The binder covers a surface of helices, loops and short strands on a bacterial DUF2075 domain-containing protein. An exposed phenylalanine and tyrosine lie there among polar side chains, many of them arginines.

Target sequence: MRSFRSEKVSAFVKAVLDSDKAAARTLLREVAPRYPIAVTRDLGRARAWIRAHARGSERYGLVASSQAQRLKPHAIDVRVNVDPDQWFLNDRHDTRSSYYLEDAATEFQVQGLELDWVCVTWDADLRRHADSWRYQSFRGDAWTTIHKGDRKRYLLNAYRVLLTRARQGMIVFVPPGDPSDPTRAPSFYDDTYQYLIGFGIADV

The starting design is an 84-residue minibinder: MSIKVLEEIEIEKFTVEFQYNTKRKLYGVKITDRETGEFLVAAKNKEYGFLVADRPVRDERFDEFMDLLLDNKKLIMKTIKELQ

Here is the predicted structure of the unmutated complex.
């Protein structure tokens, strides 16, 4: 049961990242009854959702791409390295632990870890535009297009790591952006949000 | 806890240290610009090739280090395999 569910979640994530919409819709219908998946535009709702679903000693945390440079207005700074021992092993009383839902672990820090619940915080480094993926690197004041295939593959794989960390369920936070901040224009995020809800993912 | 330096090579202005992290039990590399001291650390991952463990502060240096890492992926992976 867990092995079969884990395979279906991985297949769903692969379909989403490969832009295989038909497969993604089909796999979601198979997965969602036993693996809660939600999307939100509000980080506070993401935190509440995780806390409402986690039971007993289940572990949960925020995760983000190591290239997610514009989540700082949400108090998520991927340039600050978490200590995996503190983040993953410390209990809910430690502000550095995953339970506080403050420090986000990146794809490196969560590799090989199994969490029960995650909030995947999505930034504009990987974004939908014109029904395809765009790959962006942040350069101080602007996003610049990534052109090298190996760099694009790295970024896509980082999100694949993040989206496959949780055994029990996950919520995706897609920021609403800020029309007054050209580094976080709503258009950098809106199509990613629409892409995800288009599969039938619960919008909370 | 402890990093073991297993081998070292030079590529252009960069030093590539081949490392084993004994605490995490991961093979990887630390790539350092010899002129500025700036560096990037990446660990081998069976499924994804490399995952970046530490990056330089300046964004333009991150792009440069990533390009060096990925352009030399075959050489670096071969060297790690020989050291295992």
């Amino acid at each position: 049961m867990r092995s079969f569910r884990s395979e279906k979640v991985s297949a769903f994530v692969k379909a989403v990242l490969d832009s295989d919409k038909a497969a993604a819709r089909t796999l979601l219908r198979e997965v969602a009854p036993r693996y809660p998946i939600a999307v939100t535009r509000d980080l506070g709702r993401a935190r509440a959702w995780i806390r409402a679903h986690a039971r007993g000693s289940e572990r949960y945390g925020l995760v983000a791409s190591s290239q997610a440079q514009r989540l700082k207005p949400h108090a998520i700074d991927v340039r600050v390295n978490v200590d995996p021992d503190q983040w993953f092993l410390n209990d809910r009383h430690d502000t550095r632990s995953s339970y506080y839902l403050e420090d986000a672990a990146t794809e490196f820090q969560v590799q090989g870890l199994e969490l029960d619940w995650v909030c995947v915080t999505w930034d504009a480094d990987l974004r939908r535009h014109a029904d395809s993926w765009r790959y962006q690197s942040f350069r101080g004041d602007a996003w610049t297009t990534i052109h090298k295939g190996d760099r694009k593959r790295y970024l896509l794989n980082a999100y694949r790591v993040l989206l496959t960390r949780a055994r029990q369920g996950m919520i995706v936070f897609v920021p609403p952006g800020d029309p007054s901040d050209p580094t976080r224009a709503p258009s950098f995020y809106d199509d990613t949000y629409q892409y995800l809800i288009g599969f039938g993912i619960a919008d909370v | 806890m402890s990093i073991k330096v297993l081998e070292e090579i030079e590529i252009e202005k960069f030093t590539v240290e081949f490392q084993y992290n004994t605490k995490r039990k991961l093979y990887g590399v630390k790539i350092t610009d010899r002129e500025t001291g700036e560096f990037l650390v990446a660990a081998k991952n069976k499924e994804y090739g490399f995952l970046v463990a530490d990056r330089p502060v300046r964004d333009e240096r991150f792009d440069e280090f990533m390009d060096l890492l990925l352009d030399n992926k075959k050489l670096i992976m071969k060297t790690i395999k020989e050291l295992q």

Every structure and binding outcome here comes from computation, not measurement. Each step mutates the template, the best design so far. Mutated residues always belong to the binder, and the partners they touch belong to the target.

Step 1 makes F62->E and L70->Q in the binder's first helix, where F62 rests on target Q67 and L70 on D150 and R151. With both in place, the binder plausibly binds far worse. No reliable bound arrangement emerges. Two polar replacements may weaken the helix's hydrophobic packing, but their effects cannot be separated.

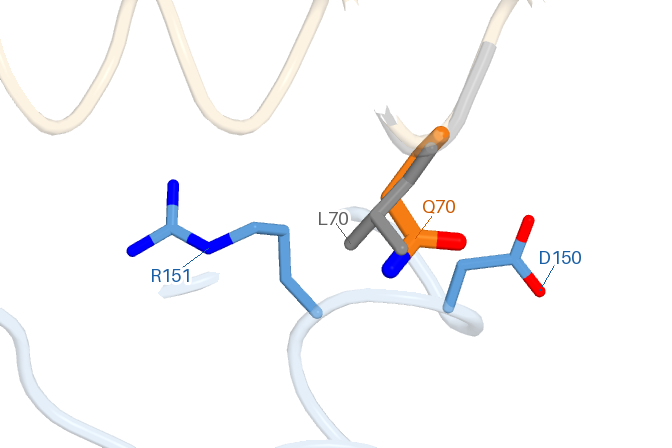
L70->Q is overlaid on the template's pose near target D150 and R151, with the old side chain gray, the new one orange and target residues blue. These views use one predicted model apiece and draw its polar contacts as dashes; some don't hold up in repeat predictions, and the text doesn't count them.

Step 2 combines Y48->N, R55->H and F62->W. In the fifth strand, Y48 lies against target N157, R160 and V161, and R55 sits near the like-charged R79. F62 touches Q67. According to the model, these mutations greatly decrease binding. H55 hydrogen-bonds to the S66 backbone and W62 to Q67, but N48 only grazes N157. Losing the tyrosine's broad contact may outweigh the new bonds.

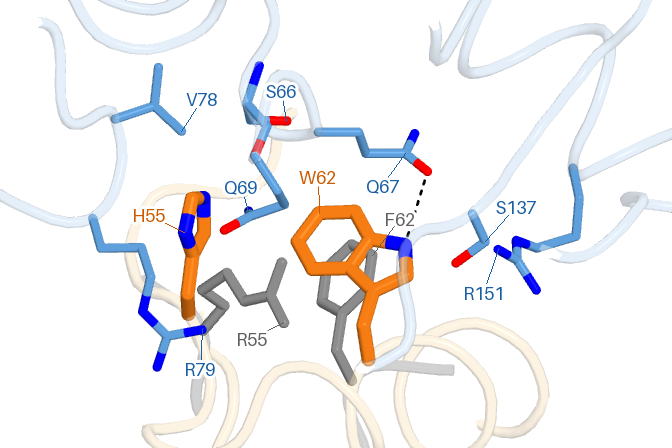
R55->H and F62->W are shown with target S66, Q67, V78 and R79.

Step 3 makes Y48->M, L51->R and V52->I in the fifth strand. Y48 covers the target's V161 patch, L51 touches E107, F108 and Q111, and V52 meets Y154 through packing and a backbone hydrogen bond. This form is predicted to grip far less tightly. Its placement is uncertain, perhaps because a charged arginine suits the space beside F108 poorly.

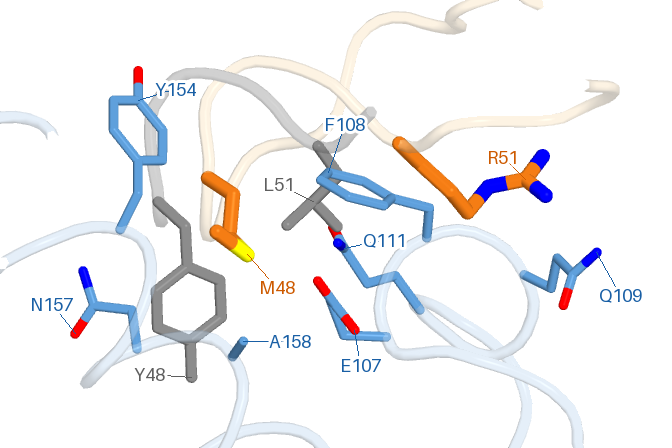
Y48->M and L51->R are shown with target E107, F108, Q111 and N157.

Step 4 pairs A53->E, at a fifth-strand alanine touching target F108, with F62->V, at the contact with Q67. The mutant should bind much less avidly than the template. The model cannot place it reliably. Pressing a carboxylate against an aromatic ring is one possible cost.

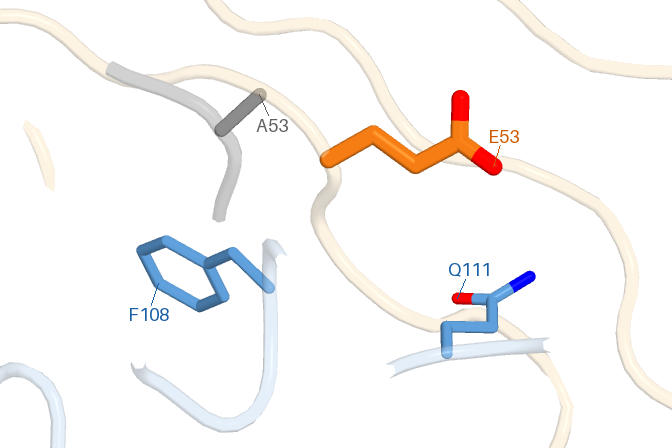
A53->E is shown with target F108 and Q111.

Step 5 tries A53->I and L70->Q, changing the contacts with target F108 and with D150 and R151, respectively. Versus the template, this variant is expected to be much the weaker binder. No dependable complex results. Isoleucine is nonpolar, so its bulk may be the difficulty, although Q70 could also be responsible.

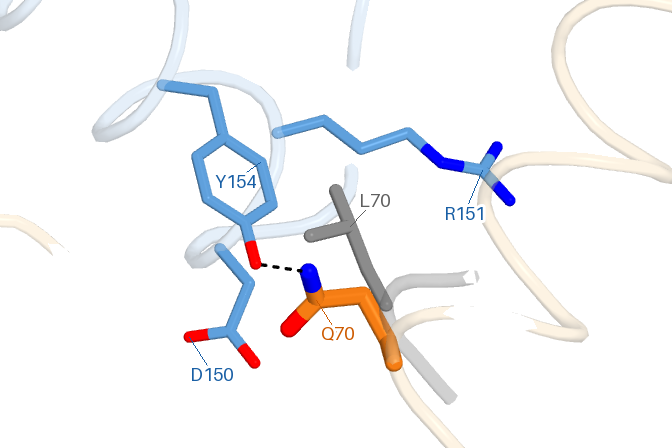
L70->Q is shown with target D150, R151 and Y154.

Step 6 makes V52->I, P56->K and F62->M. V52 touches target Y154 and F62 touches Q67, while P56, in the fifth strand, has no lasting partner. Compared with the template, this binder shows a predicted gain in affinity. I52 keeps the Y154 contacts and also reaches S66, whereas K56 and M62 make no steady contact. Binder D54 now hydrogen-bonds to N81, and binder R55 leaves R79 for the S66 backbone. Fuller packing and less repulsion may explain the gain. All three mutations enter the template.

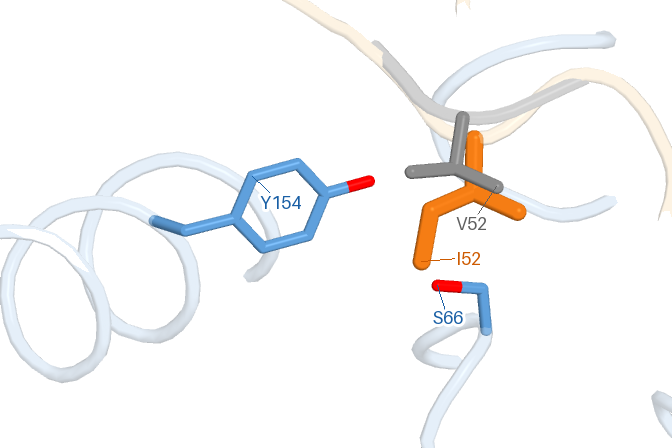
V52->I is shown with target S66 and Y154.

Step 7 makes Y48->I, L51->F and D54->S along the fifth strand. Y48 touches target N157 and V161, L51 lies against E107, F108 and Q111, and D54 bonds to N81. With these in place, the binder plausibly binds far worse. The model settles on no clear position. Phenylalanine may crowd the leucine's site, or the shorter residues may lose their partners.

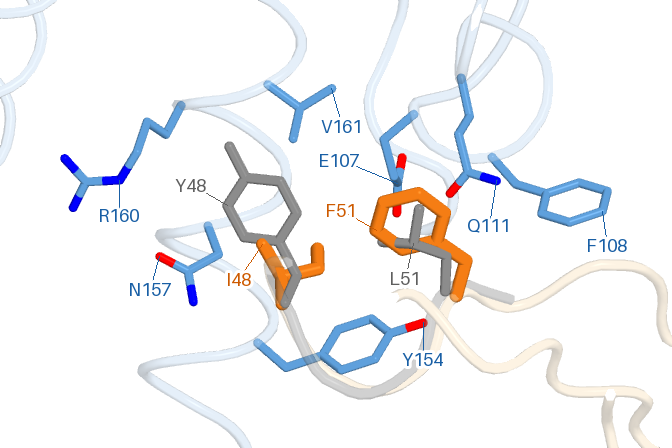
L51->F and Y48->I are shown with target E107, F108, Q111, N157 and V161.

Step 8 combines K23->Y, A53->K and D63->W. Loop residue K23 forms a salt bridge with target D85, and A53 touches F108. Helix residue D63 hydrogen-bonds to S137 and pairs with R139 and R151. In the model, the mutations sharply decrease binding. No trustworthy arrangement remains, plausibly because complementary charges vanish while a long side chain crowds F108.

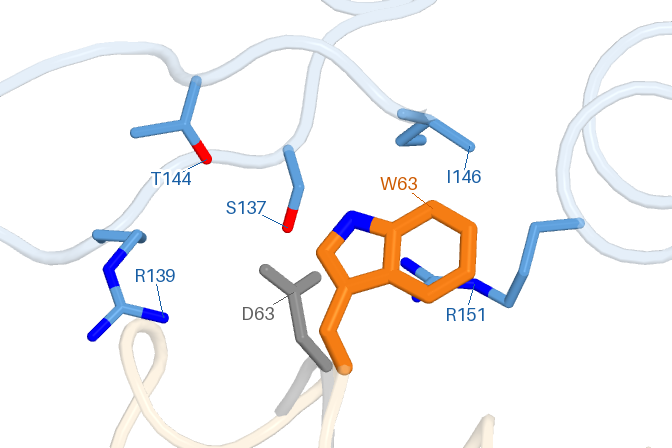
D63->W is overlaid on the template's pose near target S137, R139 and R151.

Step 9 makes D59->S alone. This helix aspartate forms a salt bridge with target R79 and lies against F138, R139 and G140. The serine form is predicted to grip far less tightly. S59 keeps only a hydrogen bond, to the G140 backbone, and binder V57 regains a backbone bond to R79. These apparently cannot replace the charge pair and packing in this template.

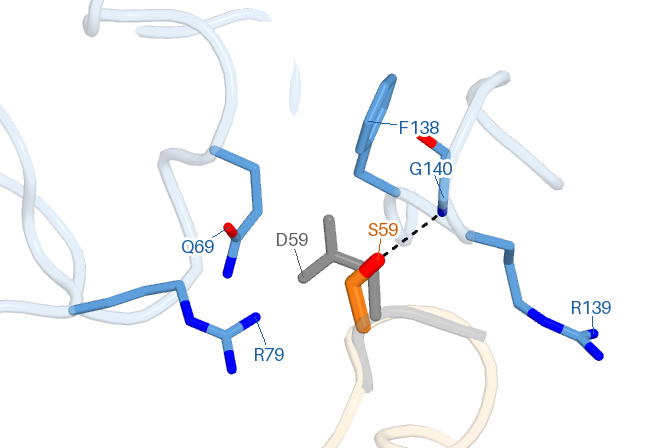
D59->S is shown with target R79, F138, R139 and G140.

Step 10 makes D67->Y, at a helix aspartate that pairs with target K148 and R151. The mutant should bind much less avidly than the template. Its bound position is unresolved. As the only change, it suggests that this basic patch prefers a compact acid to a neutral ring.

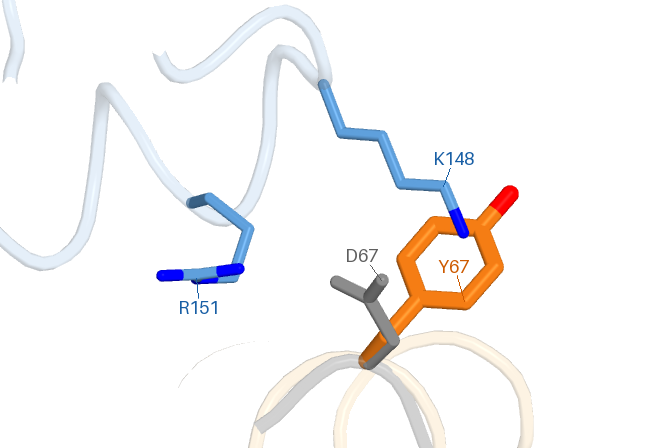
D67->Y is overlaid on the template's pose near target K148 and R151.

Step 11 makes L70->A, shortening the side chain that rests on target D150 and R151. Versus the template, the variant is predicted to be the stronger binder. A70 only brushes K148, D150 and R151. Elsewhere, binder F50 takes over from I52 against Y154, and binder R24 and Y48 gain hydrogen bonds to F108 and N157, respectively. Less bulk may let the binder settle differently. A70 is carried forward.

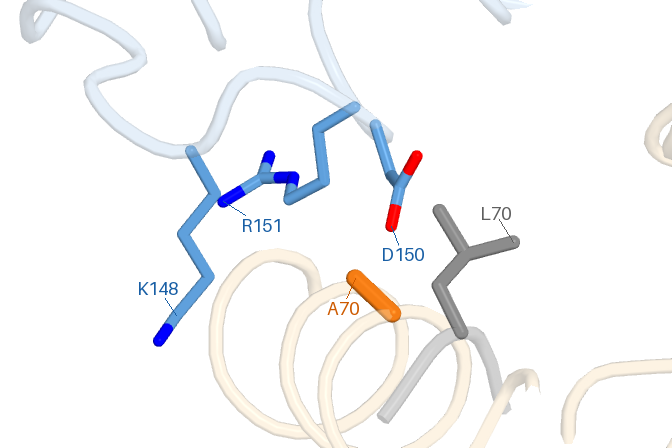
L70->A is shown with target K148, D150 and R151.

Step 12 pairs R24->Y with D59->S. Loop residue R24 touches target F108 and bonds to its backbone, while D59 pairs with R79 and touches R139 and G140. Compared with the template, this binder shows a gain in computed affinity. Y24 lies against F108, S59 hydrogen-bonds to R79 and touches R139, and binder Y48 gains a bond to R165. Aromatic packing may help, and unlike in step 9, the serine itself holds R79. Neither mutation can take sole credit, and both join the template.

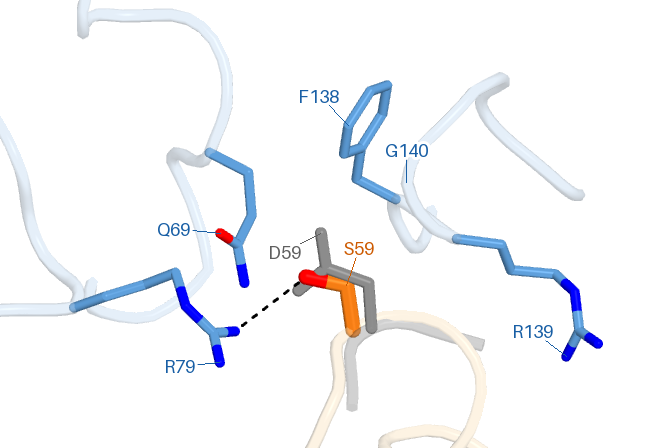
D59->S is shown with target Q69, R79, R139 and G140.

Step 13 makes Y24->M, S59->D and A70->L. Y24 touches target F108, S59 meets R79 and R139, and A70 skims the surface around D150. According to the model, the set greatly decreases binding. M24 still touches F108, and D59 and L70 recover their earlier contacts, but binder F50 loses Y154 and Y48 loses R165. The returning leucine may undo the adjustment of step 11.

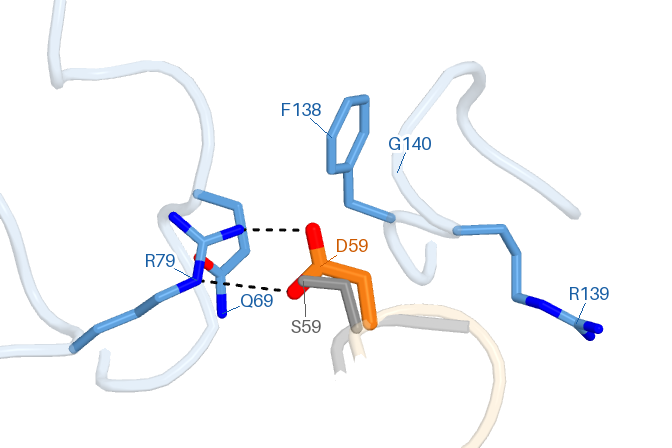
S59->D is shown with target R79, F138, R139 and G140.

Step 14 combines K23->F, A53->L and R55->G. K23 pairs with target D85, A53 touches F108, and R55 bonds to the backbones of S66 and V78. This form is expected to grip far less tightly. It finds no convincing position, like every other variant that enlarges A53. Crowding is plausible, though the lost polar contacts or a flexible glycine in the strand could matter too.

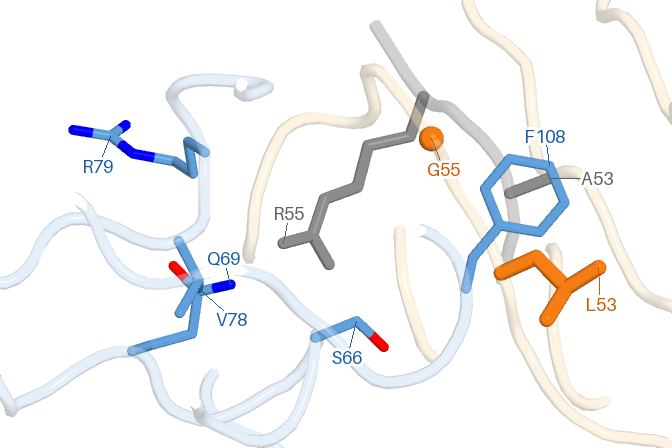
R55->G and A53->L are shown with target S66, V78, R79 and F108.

Step 15 makes I52->V and M66->W. I52 now touches target S66 and Q67, and helix residue M66 touches R151. The mutant should bind less avidly than the template. V52 reaches only S66. W66 contacts R151 and Y154, while binder L69 loses Y154, so the ring may merely displace an existing contact.

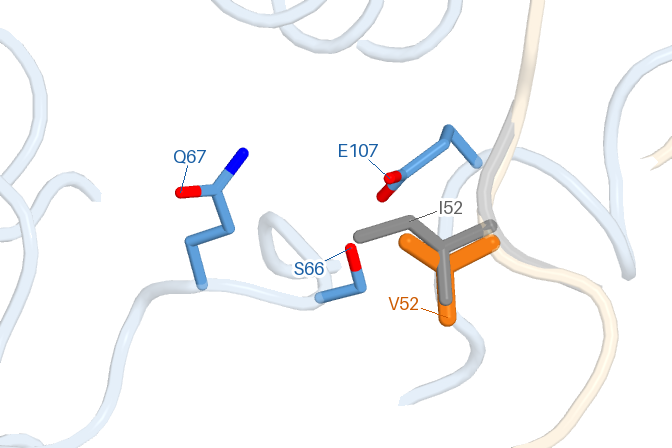
I52->V is shown with target S66, Q67 and E107.

Step 16 makes N45->R, F50->M and S59->N. Fourth-strand N45 hydrogen-bonds to target Q111, fifth-strand F50 rests on Y154, and S59 meets R79 and R139. Versus the template, this variant is modelled as much the weaker binder. R45 touches Q111 without the bond, M50 stays on Y154, and N59 holds only R79. Binder D63 also loses its salt bridge to R139. These weakened polar contacts may add up.

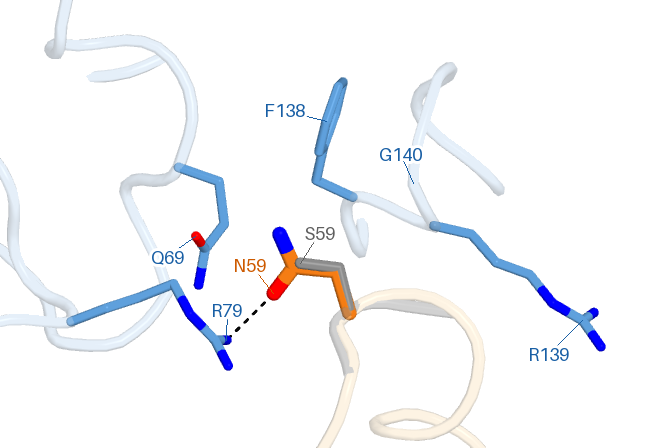
S59->N is shown with target R79, F138, R139 and G140.

The best design is the template from step 12, which is predicted to bind far better than the start. It carries R24->Y, V52->I, P56->K, D59->S, F62->M and L70->A.

Final sequence: MSIKVLEEIEIEKFTVEFQYNTKYKLYGVKITDRETGEFLVAAKNKEYGFLIADRKVRSERMDEFMDLLADNKKLIMKTIKELQ

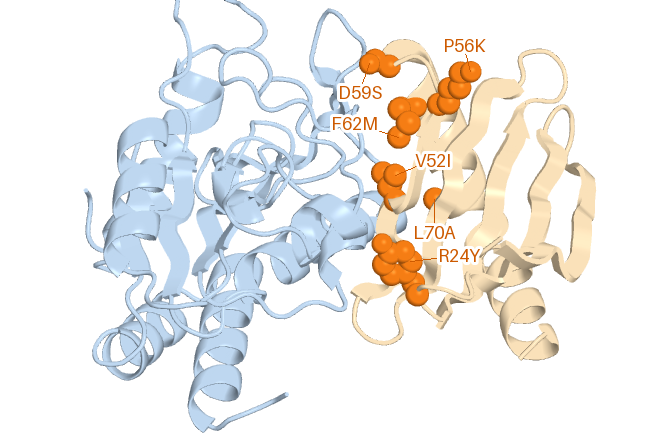
The final complex has the target in pale blue and the binder in pale orange, with side chains that differ from the start as orange spheres.

The predictions favor a snug, largely nonpolar cover for target F108, made of binder Y24, L51 and the small A43 and A53. Along the strand, they favor tyrosine at 48 near target V161 and R165, phenylalanine at 50 against Y154, and isoleucine at 52 beside S66 and Q67. Binder K23, N45, D54 and R55 supply polar partners for target D85, Q111, N81 and the S66 and V78 backbones, respectively. Most of these preferences are inferred from combined mutations.

On the helix, the predictions favor acids at 63 and 67 facing target R139, K148 and R151, and a small alanine at 70. Position 59 seems to need a side chain that engages R79, with serine sufficient only in some settings. The changes to avoid are removing those acids, enlarging 53 or 70, and replacing Y48 or L51.